# Side chains at the interface of a minibinder and a bacterial cytochrome c

A lone histidine, the only one in its chain, sits at the modelled binding site of the target, cytochrome c from a Myxococcales bacterium. The binder is a 77-residue helical miniprotein. Nothing here is measured in a lab: all structures and outcomes are computed.

Target sequence: MNKSLFVALLATGCFGASPAERARAADIASLAADPSRGRDLYLEACAVCHGDLGEGASGPDLADASALDADEVVLLLMWGPRSMPSFETWPDQDLADVTSWVREGR

Starting binder: MNRFLRFVRQLARSGRPPTRRELRRLRRLGKRFLRSGEFRRYSPAEQKALRKAHIRSMFGMISADEAYAIIAAILLR

Co-folded model of the target and the binder:
């Protein structure tokens, strides 16, 4: 199997963020975040799939989310993989707050 | 030897890409492994890399095949 071709296909096909999307995610990751407000947003929009404490339900558990950098979590929220909704229309501060809770506030 | 480590070694010895069923089993066993005492014996850097590969695969940021390659490279060195 050609590893170079395989890796390139996966990078572009699964999670290909534009320079603009990466820049927005970096800006959001630099915001001062409020994890208490993030928890409220999470309970309203995310907990139905991921559980009230990120323990997983129809969506995967979030126990290892702290291993992702904040901008990676933001990109994931903006992208909305497969059955997960996209949150790209959320205000930047809302994305920052929920990212903080998902990564660290649980 | 932990079940996950044994399975990773078996797949590496087979010399072929894992099947979809084998990748599902890898994901299931890998999730358990990340909560095990054996996992805690790895360095903090190795623990972070393994956790990162797992969650990136769960959300489709990398393929299950790519996650397996990363995990095998760490565990079988």
């Amino acid at each position: 199997m050609n590893k170079s071709l395989f890796v390139a296909l996966l990078a572009t096909g699964c999670f290909g963020a534009s320079p603009a999307e990466r820049a927005r995610a970096a800006d959001i990751a630099s915001l001062a975040a409020d994890p208490s407000r993030g928890r409220d947003l999470y309970l309203e929009a995310c907990a139905v799939c991921h559980g009230d404490l990120g323990e997983g339900a129809s969506g995967p558990d979030l126990a290892d989310a702290s291993a992702l950098d904040a901008d990676e979590v933001v990109l994931l929220l903006m992208w909305g993989p497969r059955s997960m909704p996209s949150f790209e229309t959320w205000p930047d501060q809302d994305l920052a707050d929920v990212t903080s809770w998902v990564r660290e506030g649980r | 030897m932990n079940r996950f480590l044994r399975f990773v070694r078996q797949l590496a010895r087979s010399g072929r890409p894992p099947t979809r069923r084998e990748l599902r089993r890898l994901r299931r066993l890998g999730k358990r492994f990340l909560r095990s005492g054996e996992f805690r014996r790895y360095s903090p850097a190795e623990q972070k890399a393994l956790r990162k590969a797992h969650i990136r695969s769960m959300f489709g940021m990398i393929s299950a095949d790519e996650a397996y390659a990363i995990i095998a490279a760490i565990l079988l060195r």

At the start, the binder's fourth helix lies against the target's His50 and the stretch from Pro60 to Leu76, while its second helix reaches the target's Asp61 and Asp64. All mutations are in the binder. Each candidate is built on the best design so far and compared with it, and mutations carry forward only where stated.

## Lys31Glu and Arg56Glu

Which label fits Lys31Glu with Arg56Glu: beneficial, detrimental or neutral?

Prediction: Strongly detrimental. Binder Lys31 and Arg56 form salt bridges with the target's Asp61 and Glu72, respectively, and Arg56 also rests against its Leu68. The candidate cannot be placed reliably, probably because acids now face acids.

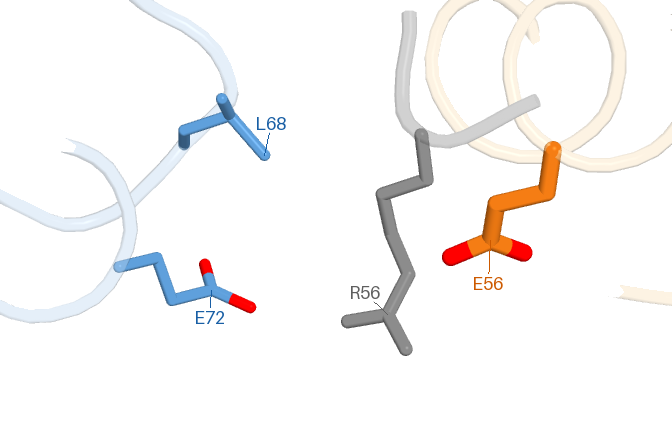
Arg56Glu overlaid on the earlier design's pose, with the old side chain gray, the new one orange, and target Leu68 and Glu72 blue. Only one of the repeated predictions is pictured each time, with dashes for its possible hydrogen bonds; the discussion ignores those that don't recur across predictions.

## Pro17Arg and Arg56Lys

With Pro17Arg and Arg56Lys, is binding tightened or loosened?

Prediction: Tightened, by the look of the model. Binder loop position 17 has no lasting contact before or after, and Lys56 retains arginine's contacts with target Leu68 and Glu72. Binder Met58 gains a backbone hydrogen bond to target Arg82, and binder Phe59 reaches target Pro81. Neither mutation can be credited alone, and both carry forward.

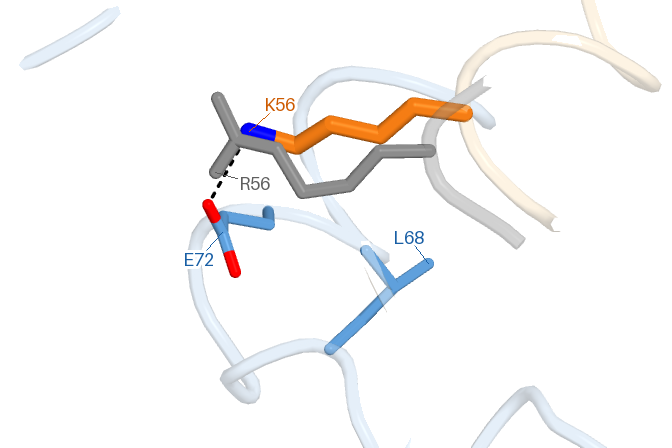
Arg56Lys beside target Leu68 and Glu72.

## Phe59Val

Could you tell me whether Phe59Val loses or gains affinity?

Prediction: It is expected to lose a great deal. On the binder's fourth helix, Phe59 nestles among the target's His50, Pro60, Leu62, Leu76, Pro81 and Met84. Valine leaves no dependable complex and is probably too short for this largely nonpolar pocket.

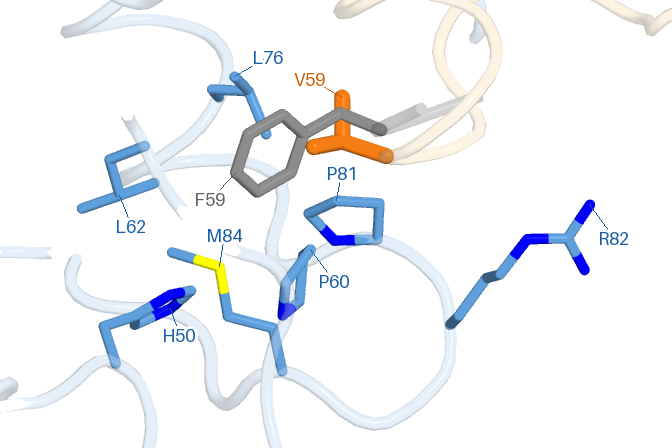
Phe59Val among target His50, Pro60, Leu62, Leu76 and Met84.

## Phe59Leu and Gly60Asn

Is the candidate with Phe59Leu and Gly60Asn better, worse or a tie?

Prediction: A tie. Within the pocket, leucine retains only target Leu76, and several contacts elsewhere disappear. In the binder's adjoining loop, however, Asn60 leans on target Arg82, which glycine only grazes, and Met61 reaches target Leu68. These gains may offset the losses.

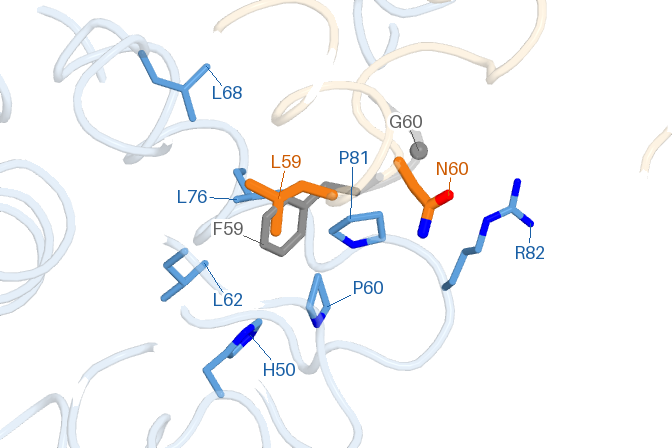
Phe59Leu and Gly60Asn with target His50, Leu68, Leu76 and Arg82.

## Arg35Ser

Is Arg35Ser beneficial, detrimental or neutral?

Prediction: Detrimental. In the best design so far, Arg35 on the second helix only brushes target Ala63, and serine makes no persistent contact. Hydrogen bonds from binder Arg51 to target Ala63 and from binder Met58 to target Arg82 disappear. Arginine's charge may help near this acidic surface even without close contact.

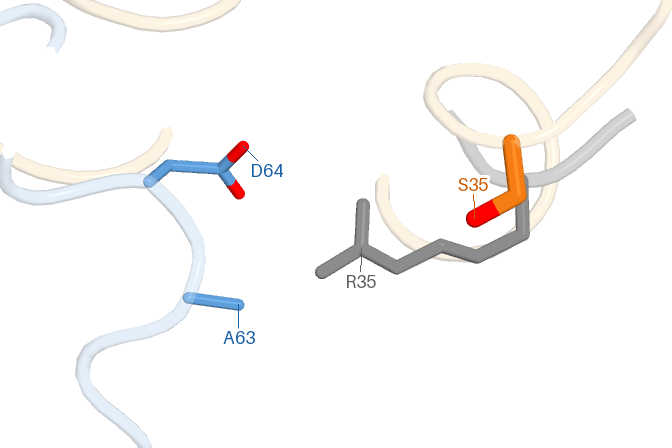
Arg35Ser near target Ala63 and Asp64.

## Arg35Glu

Does Arg35Glu tighten or loosen binding?

Prediction: The modelled binding loosens. Glutamate gives up arginine's light touch on target Ala63, while binder Met58 and Phe59 lose their contacts with target Arg82 and Pro81, respectively. As with serine, the missing positive charge is a plausible cause.

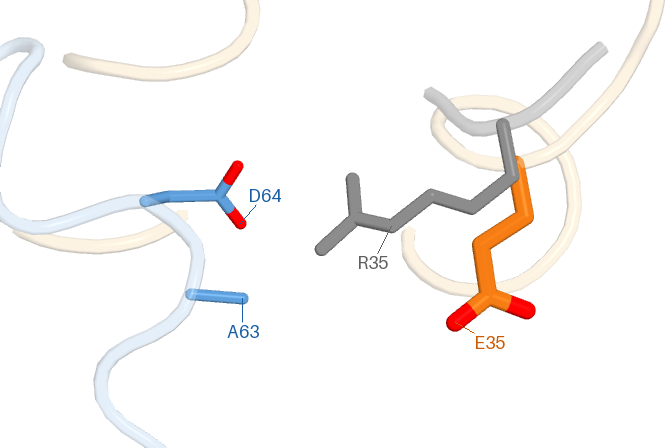
Arg35Glu near target Ala63 and Asp64.

## Lys56Asn

Would you say Lys56Asn loses or gains affinity?

Prediction: Neither gain nor loss is expected. Binder Lys56 lies against target Leu68 and pairs with target Glu72, whereas asparagine merely skims that leucine. Elsewhere, binder Met61 picks up target Pro81, while links to the target's Asp69 and Arg82 drop away. The salt bridge from binder position 56 appears dispensable, though lysine stays.

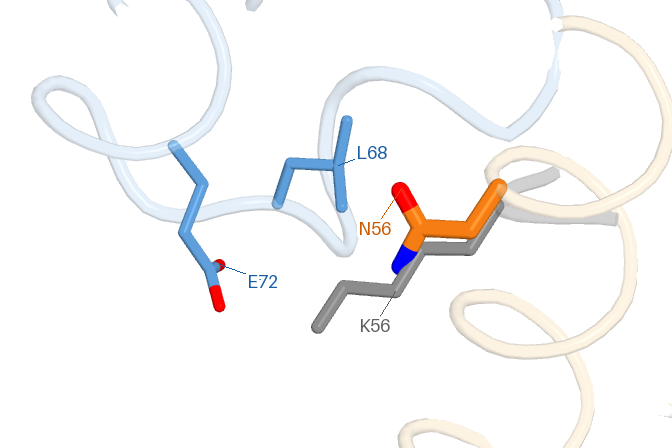
Lys56Asn beside target Leu68 and Glu72.

## Met61Tyr

Which tag suits Met61Tyr: better, worse or tie?

Prediction: Worse. From its binder loop, Met61 touches the target's Phe15 and Leu76. Tyrosine keeps that leucine but trades target Phe15 for Trp79. A flexible, nonpolar chain may suit this surface better than a rigid ring bearing a hydroxyl.

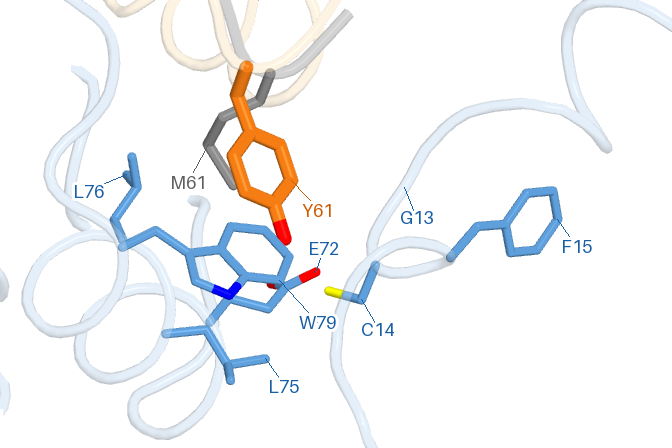
Met61Tyr with target Phe15, Leu76 and Trp79.

## Glu66Phe

Should Glu66Phe be labelled beneficial, detrimental or neutral?

Prediction: Detrimental. Glu66, on the binder's fifth helix, makes only glancing contact with target Leu9, yet with phenylalanine the binder's placement becomes uncertain. The contacts do not explain this result.

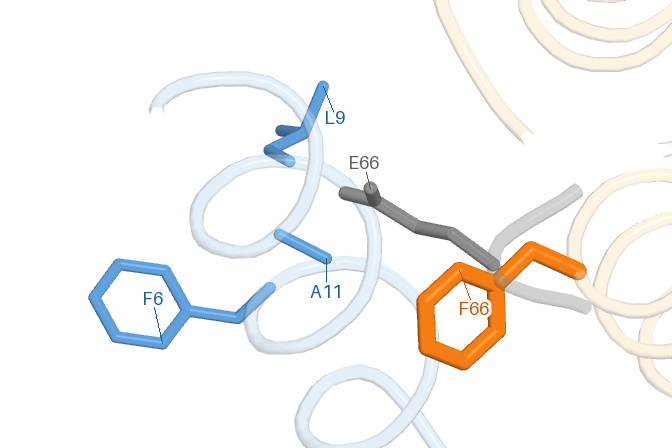
Glu66Phe near target Phe6, Leu9 and Ala11.

## Lys48Ser and Lys52Glu

With Lys48Ser and Lys52Glu, is binding tighter or looser?

Prediction: Far looser, as modelled. Both lysines of the binder's fourth helix pair with target Asp69 and touch Ala67, and Lys52 also meets target Leu68 and Glu72. No convincing complex remains. Removing two positive charges and adding a negative one probably disfavors this acidic patch, though each mutation's share is unknown.

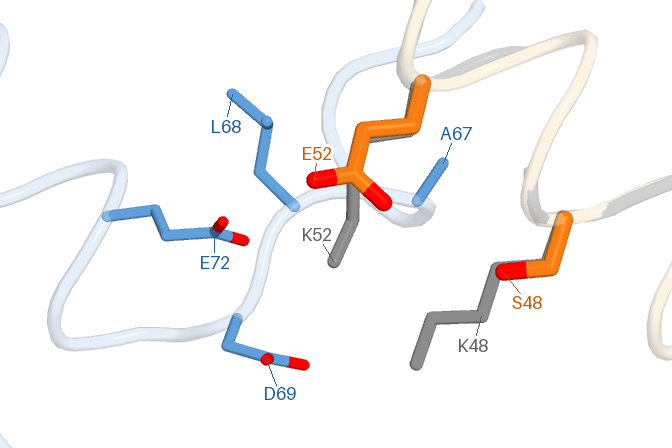
Lys48Ser and Lys52Glu overlaid on the earlier pose, with target Ala67, Leu68, Asp69 and Glu72.

## Arg35Tyr and Lys48Phe

Could you tell me whether Arg35Tyr with Lys48Phe loses or gains affinity?

Prediction: Its expected affinity falls sharply. Binder Arg35 brushes target Ala63, while binder Lys48 touches target Ala67 and pairs with its Asp69. With both replaced, the model cannot settle on an arrangement. Aromatic bulk seems a poor substitute for charge, but the two effects cannot be separated.

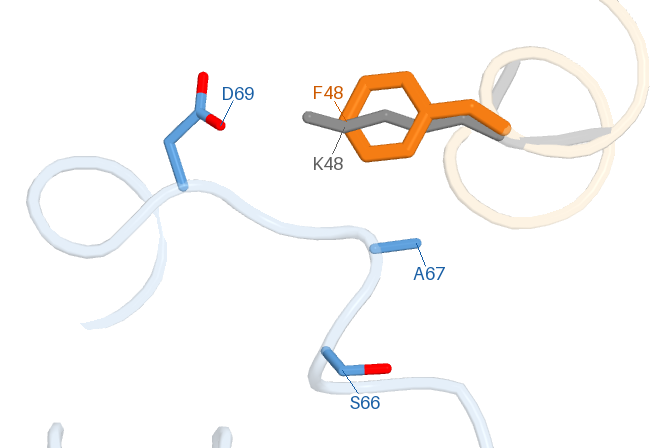
Lys48Phe overlaid on the earlier pose, with target Ser66, Ala67 and Asp69.

## Phe59Met and Gly60Asp

Better, worse or tie: where does Phe59Met with Gly60Asp fall?

Prediction: Far worse. The binder loses its ring in the pocket beside target His50, along with the glycine grazing target Arg82, and has no reliable placement. Methionine may fill the pocket poorly, or aspartate may strain the loop or add unwelcome negative charge.

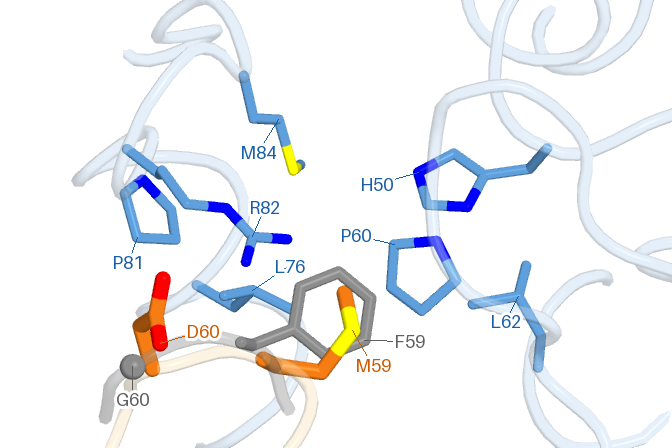
Phe59Met and Gly60Asp with target His50, Leu62, Leu76, Arg82 and Met84.

## Arg51Glu

Which describes Arg51Glu: beneficial, detrimental or neutral?

Prediction: Severely detrimental. Arg51, on the binder's fourth helix, forms a salt bridge with the target's Asp64, hydrogen-bonds to its Ser66 and Ala63 backbone, and rests on its Ala67. Glutamate cannot donate those hydrogen bonds and should repel the aspartate, which likely explains why no trustworthy complex emerges.

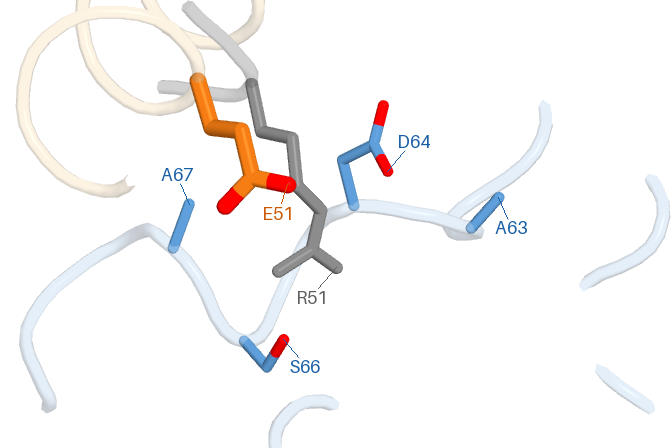
Arg51Glu with target Ala63, Asp64, Ser66 and Ala67.

## Ile55Phe

With Ile55Phe, is binding tightened or loosened?

Prediction: Tightened, going by the model. One helical turn from binder Phe59, Ile55 sits against the target's Asp64, Ala65 and Leu68. Phenylalanine keeps these and extends to target Leu62 and Leu76, apparently filling spare hydrophobic space. Target Leu68 also exchanges binder Lys56 for Met61. The mutation carries forward.

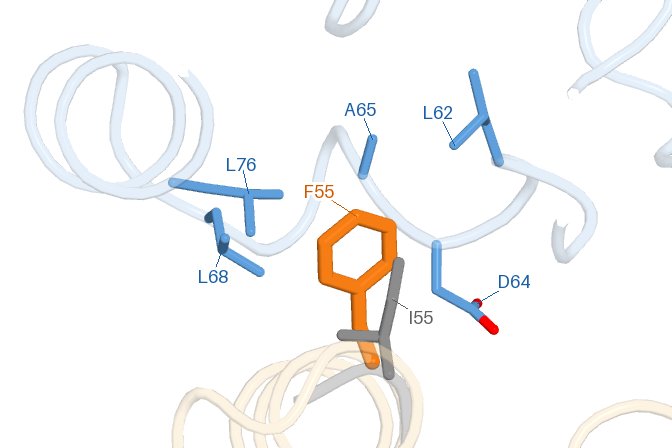
Ile55Phe among target Leu62, Asp64, Ala65, Leu68 and Leu76.

## Phe59Leu

May I ask whether Phe59Leu alone loses or gains affinity?

Prediction: A large loss is expected. Without the ring against target His50, Pro60, Leu62, Leu76 and Met84, the binder's position is unresolved. The earlier tie with leucine involves a binder carrying Asn60 and Ile55, so tolerance for leucine may depend on either neighbor.

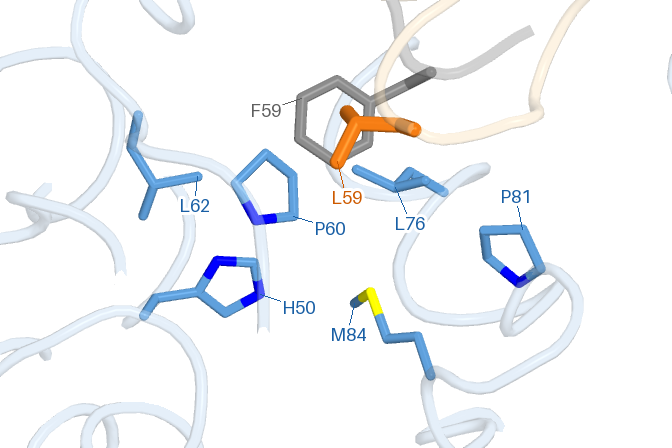
Phe59Leu among target His50, Pro60, Leu62, Leu76 and Met84.

## Lys52Arg

How would you tag Lys52Arg: better, worse or tie?

Prediction: Better. Arginine preserves the salt bridge with target Glu72 and the contact with target Ala67. It leaves target Leu68, which binder Lys56 touches again. Arginine's broader charged group may meet the acid more comfortably, though the contacts show no clear cause. The mutation carries forward.

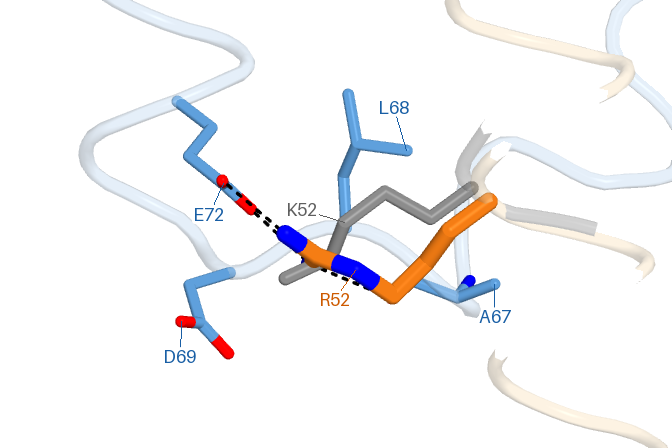
Lys52Arg with target Ala67, Leu68, Asp69 and Glu72.

## Lys48Tyr and Phe59Gln

Are Lys48Tyr and Phe59Gln together beneficial, detrimental or neutral?

Prediction: Highly detrimental. Binder Lys48 now touches only target Ala67, while binder Phe59 still fills its pocket. The candidate finds no dependable fit. Burying a polar glutamine is a likely cost, and losing lysine's charge may add to it.

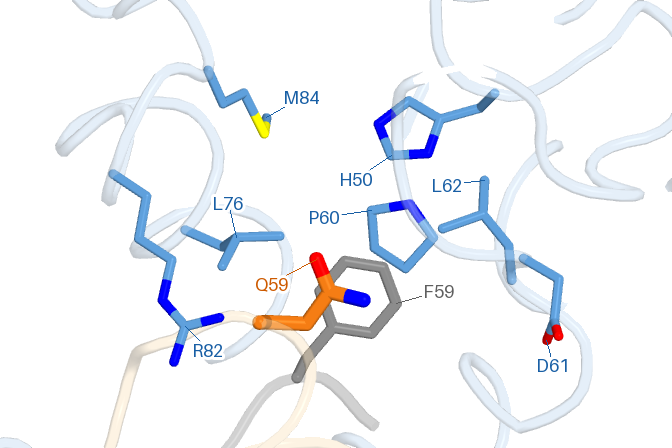
Phe59Gln among target His50, Pro60, Leu62, Leu76 and Met84.

## Lys56Glu and Met58Val

Do Lys56Glu and Met58Val tighten or loosen binding?

Prediction: The computed binding loosens greatly. Binder Glu56 puts a negative charge beside target Glu72, in place of a salt bridge. Valine retains methionine's contact with target Pro60, but binder Arg52 and Phe55 leave target Ala67 and Leu62, respectively. Since neutral asparagine is tolerated at binder position 56, repulsion is a likelier cause than the missing bridge, though valine may contribute.

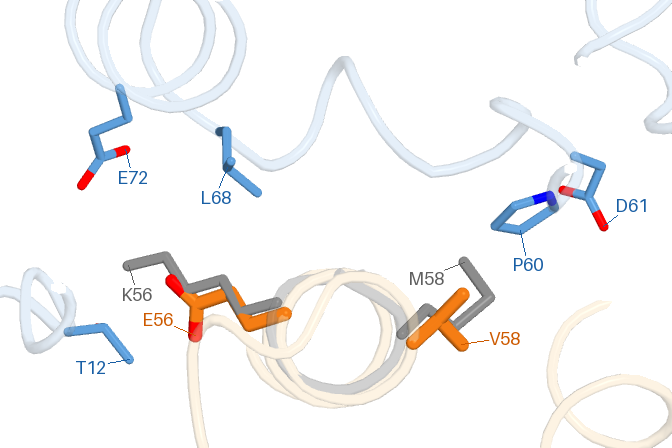
Lys56Glu and Met58Val with target Pro60, Asp61, Leu68 and Glu72.

## Pro18Leu and Lys48Arg

Could you tell me whether Pro18Leu with Lys48Arg loses or gains affinity?

Prediction: It is expected to gain affinity. Binder loop position 18 has no lasting contact either way. Arg48 exchanges lysine's contact with target Ala67 for a salt bridge with target Asp69. Binder Arg35 also pairs with target Asp61, while binder Lys56 leaves target Leu68. The added charge pairs may explain the gain, but neither mutation is tested alone. Both carry forward.

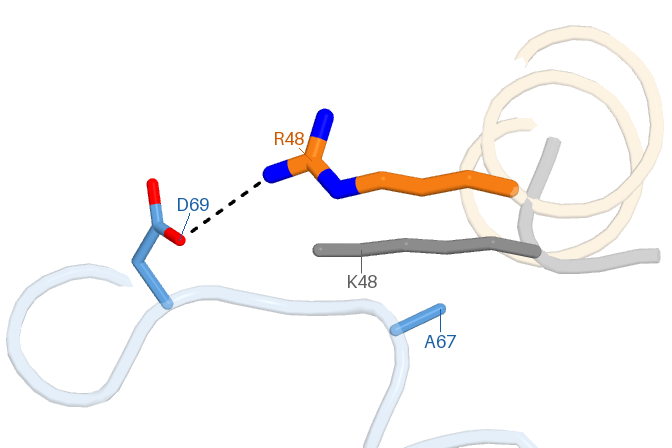
Lys48Arg beside target Ala67 and Asp69.

## Which design comes out best?

The best design combines Pro17Arg, Pro18Leu, Lys48Arg, Lys52Arg, Ile55Phe and Arg56Lys. It is predicted to be far better than the start, with a confidently modelled interface.

Final binder: MNRFLRFVRQLARSGRRLTRRELRRLRRLGKRFLRSGEFRRYSPAEQRALRRAHFKSMFGMISADEAYAIIAAILLR

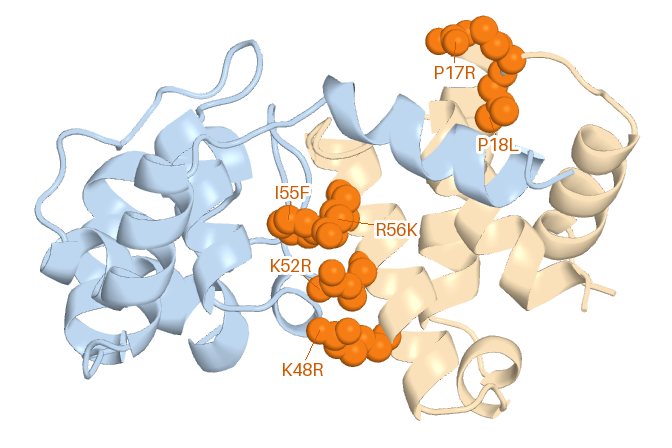
The final complex, with the target pale blue, the binder pale orange and side chains that differ from the start as orange spheres.

## What does this target want from a binder?

The predictions favor a helix with two aromatic anchors flanked by positive charge. Binder Phe59 fills the pocket formed by the target's His50, Pro60, Leu62, Leu76 and Met84, and binder Phe55 spans the target's Leu62, Leu68 and Leu76. Nearby, methionine is preferred to tyrosine at binder position 61.

Around this core, the favored design meets the target's acids with bases: binder Lys31 and Arg35 at target Asp61, binder Arg35 and Arg51 at target Asp64, binder Arg48 at target Asp69, and binder Arg52 and Lys56 at target Glu72. Arginine outperforms lysine at binder position 52, while position 56 also accepts asparagine.

The predictions argue against placing glutamate opposite these acids, removing the charge of binder Arg35, or putting phenylalanine at binder position 66. Uncharged residues at binder position 48 also fare badly, though always alongside another mutation. Replacing binder Phe59 is especially risky, since every attempt is predicted to be far worse except for one tie, leucine accompanied by Gly60Asn.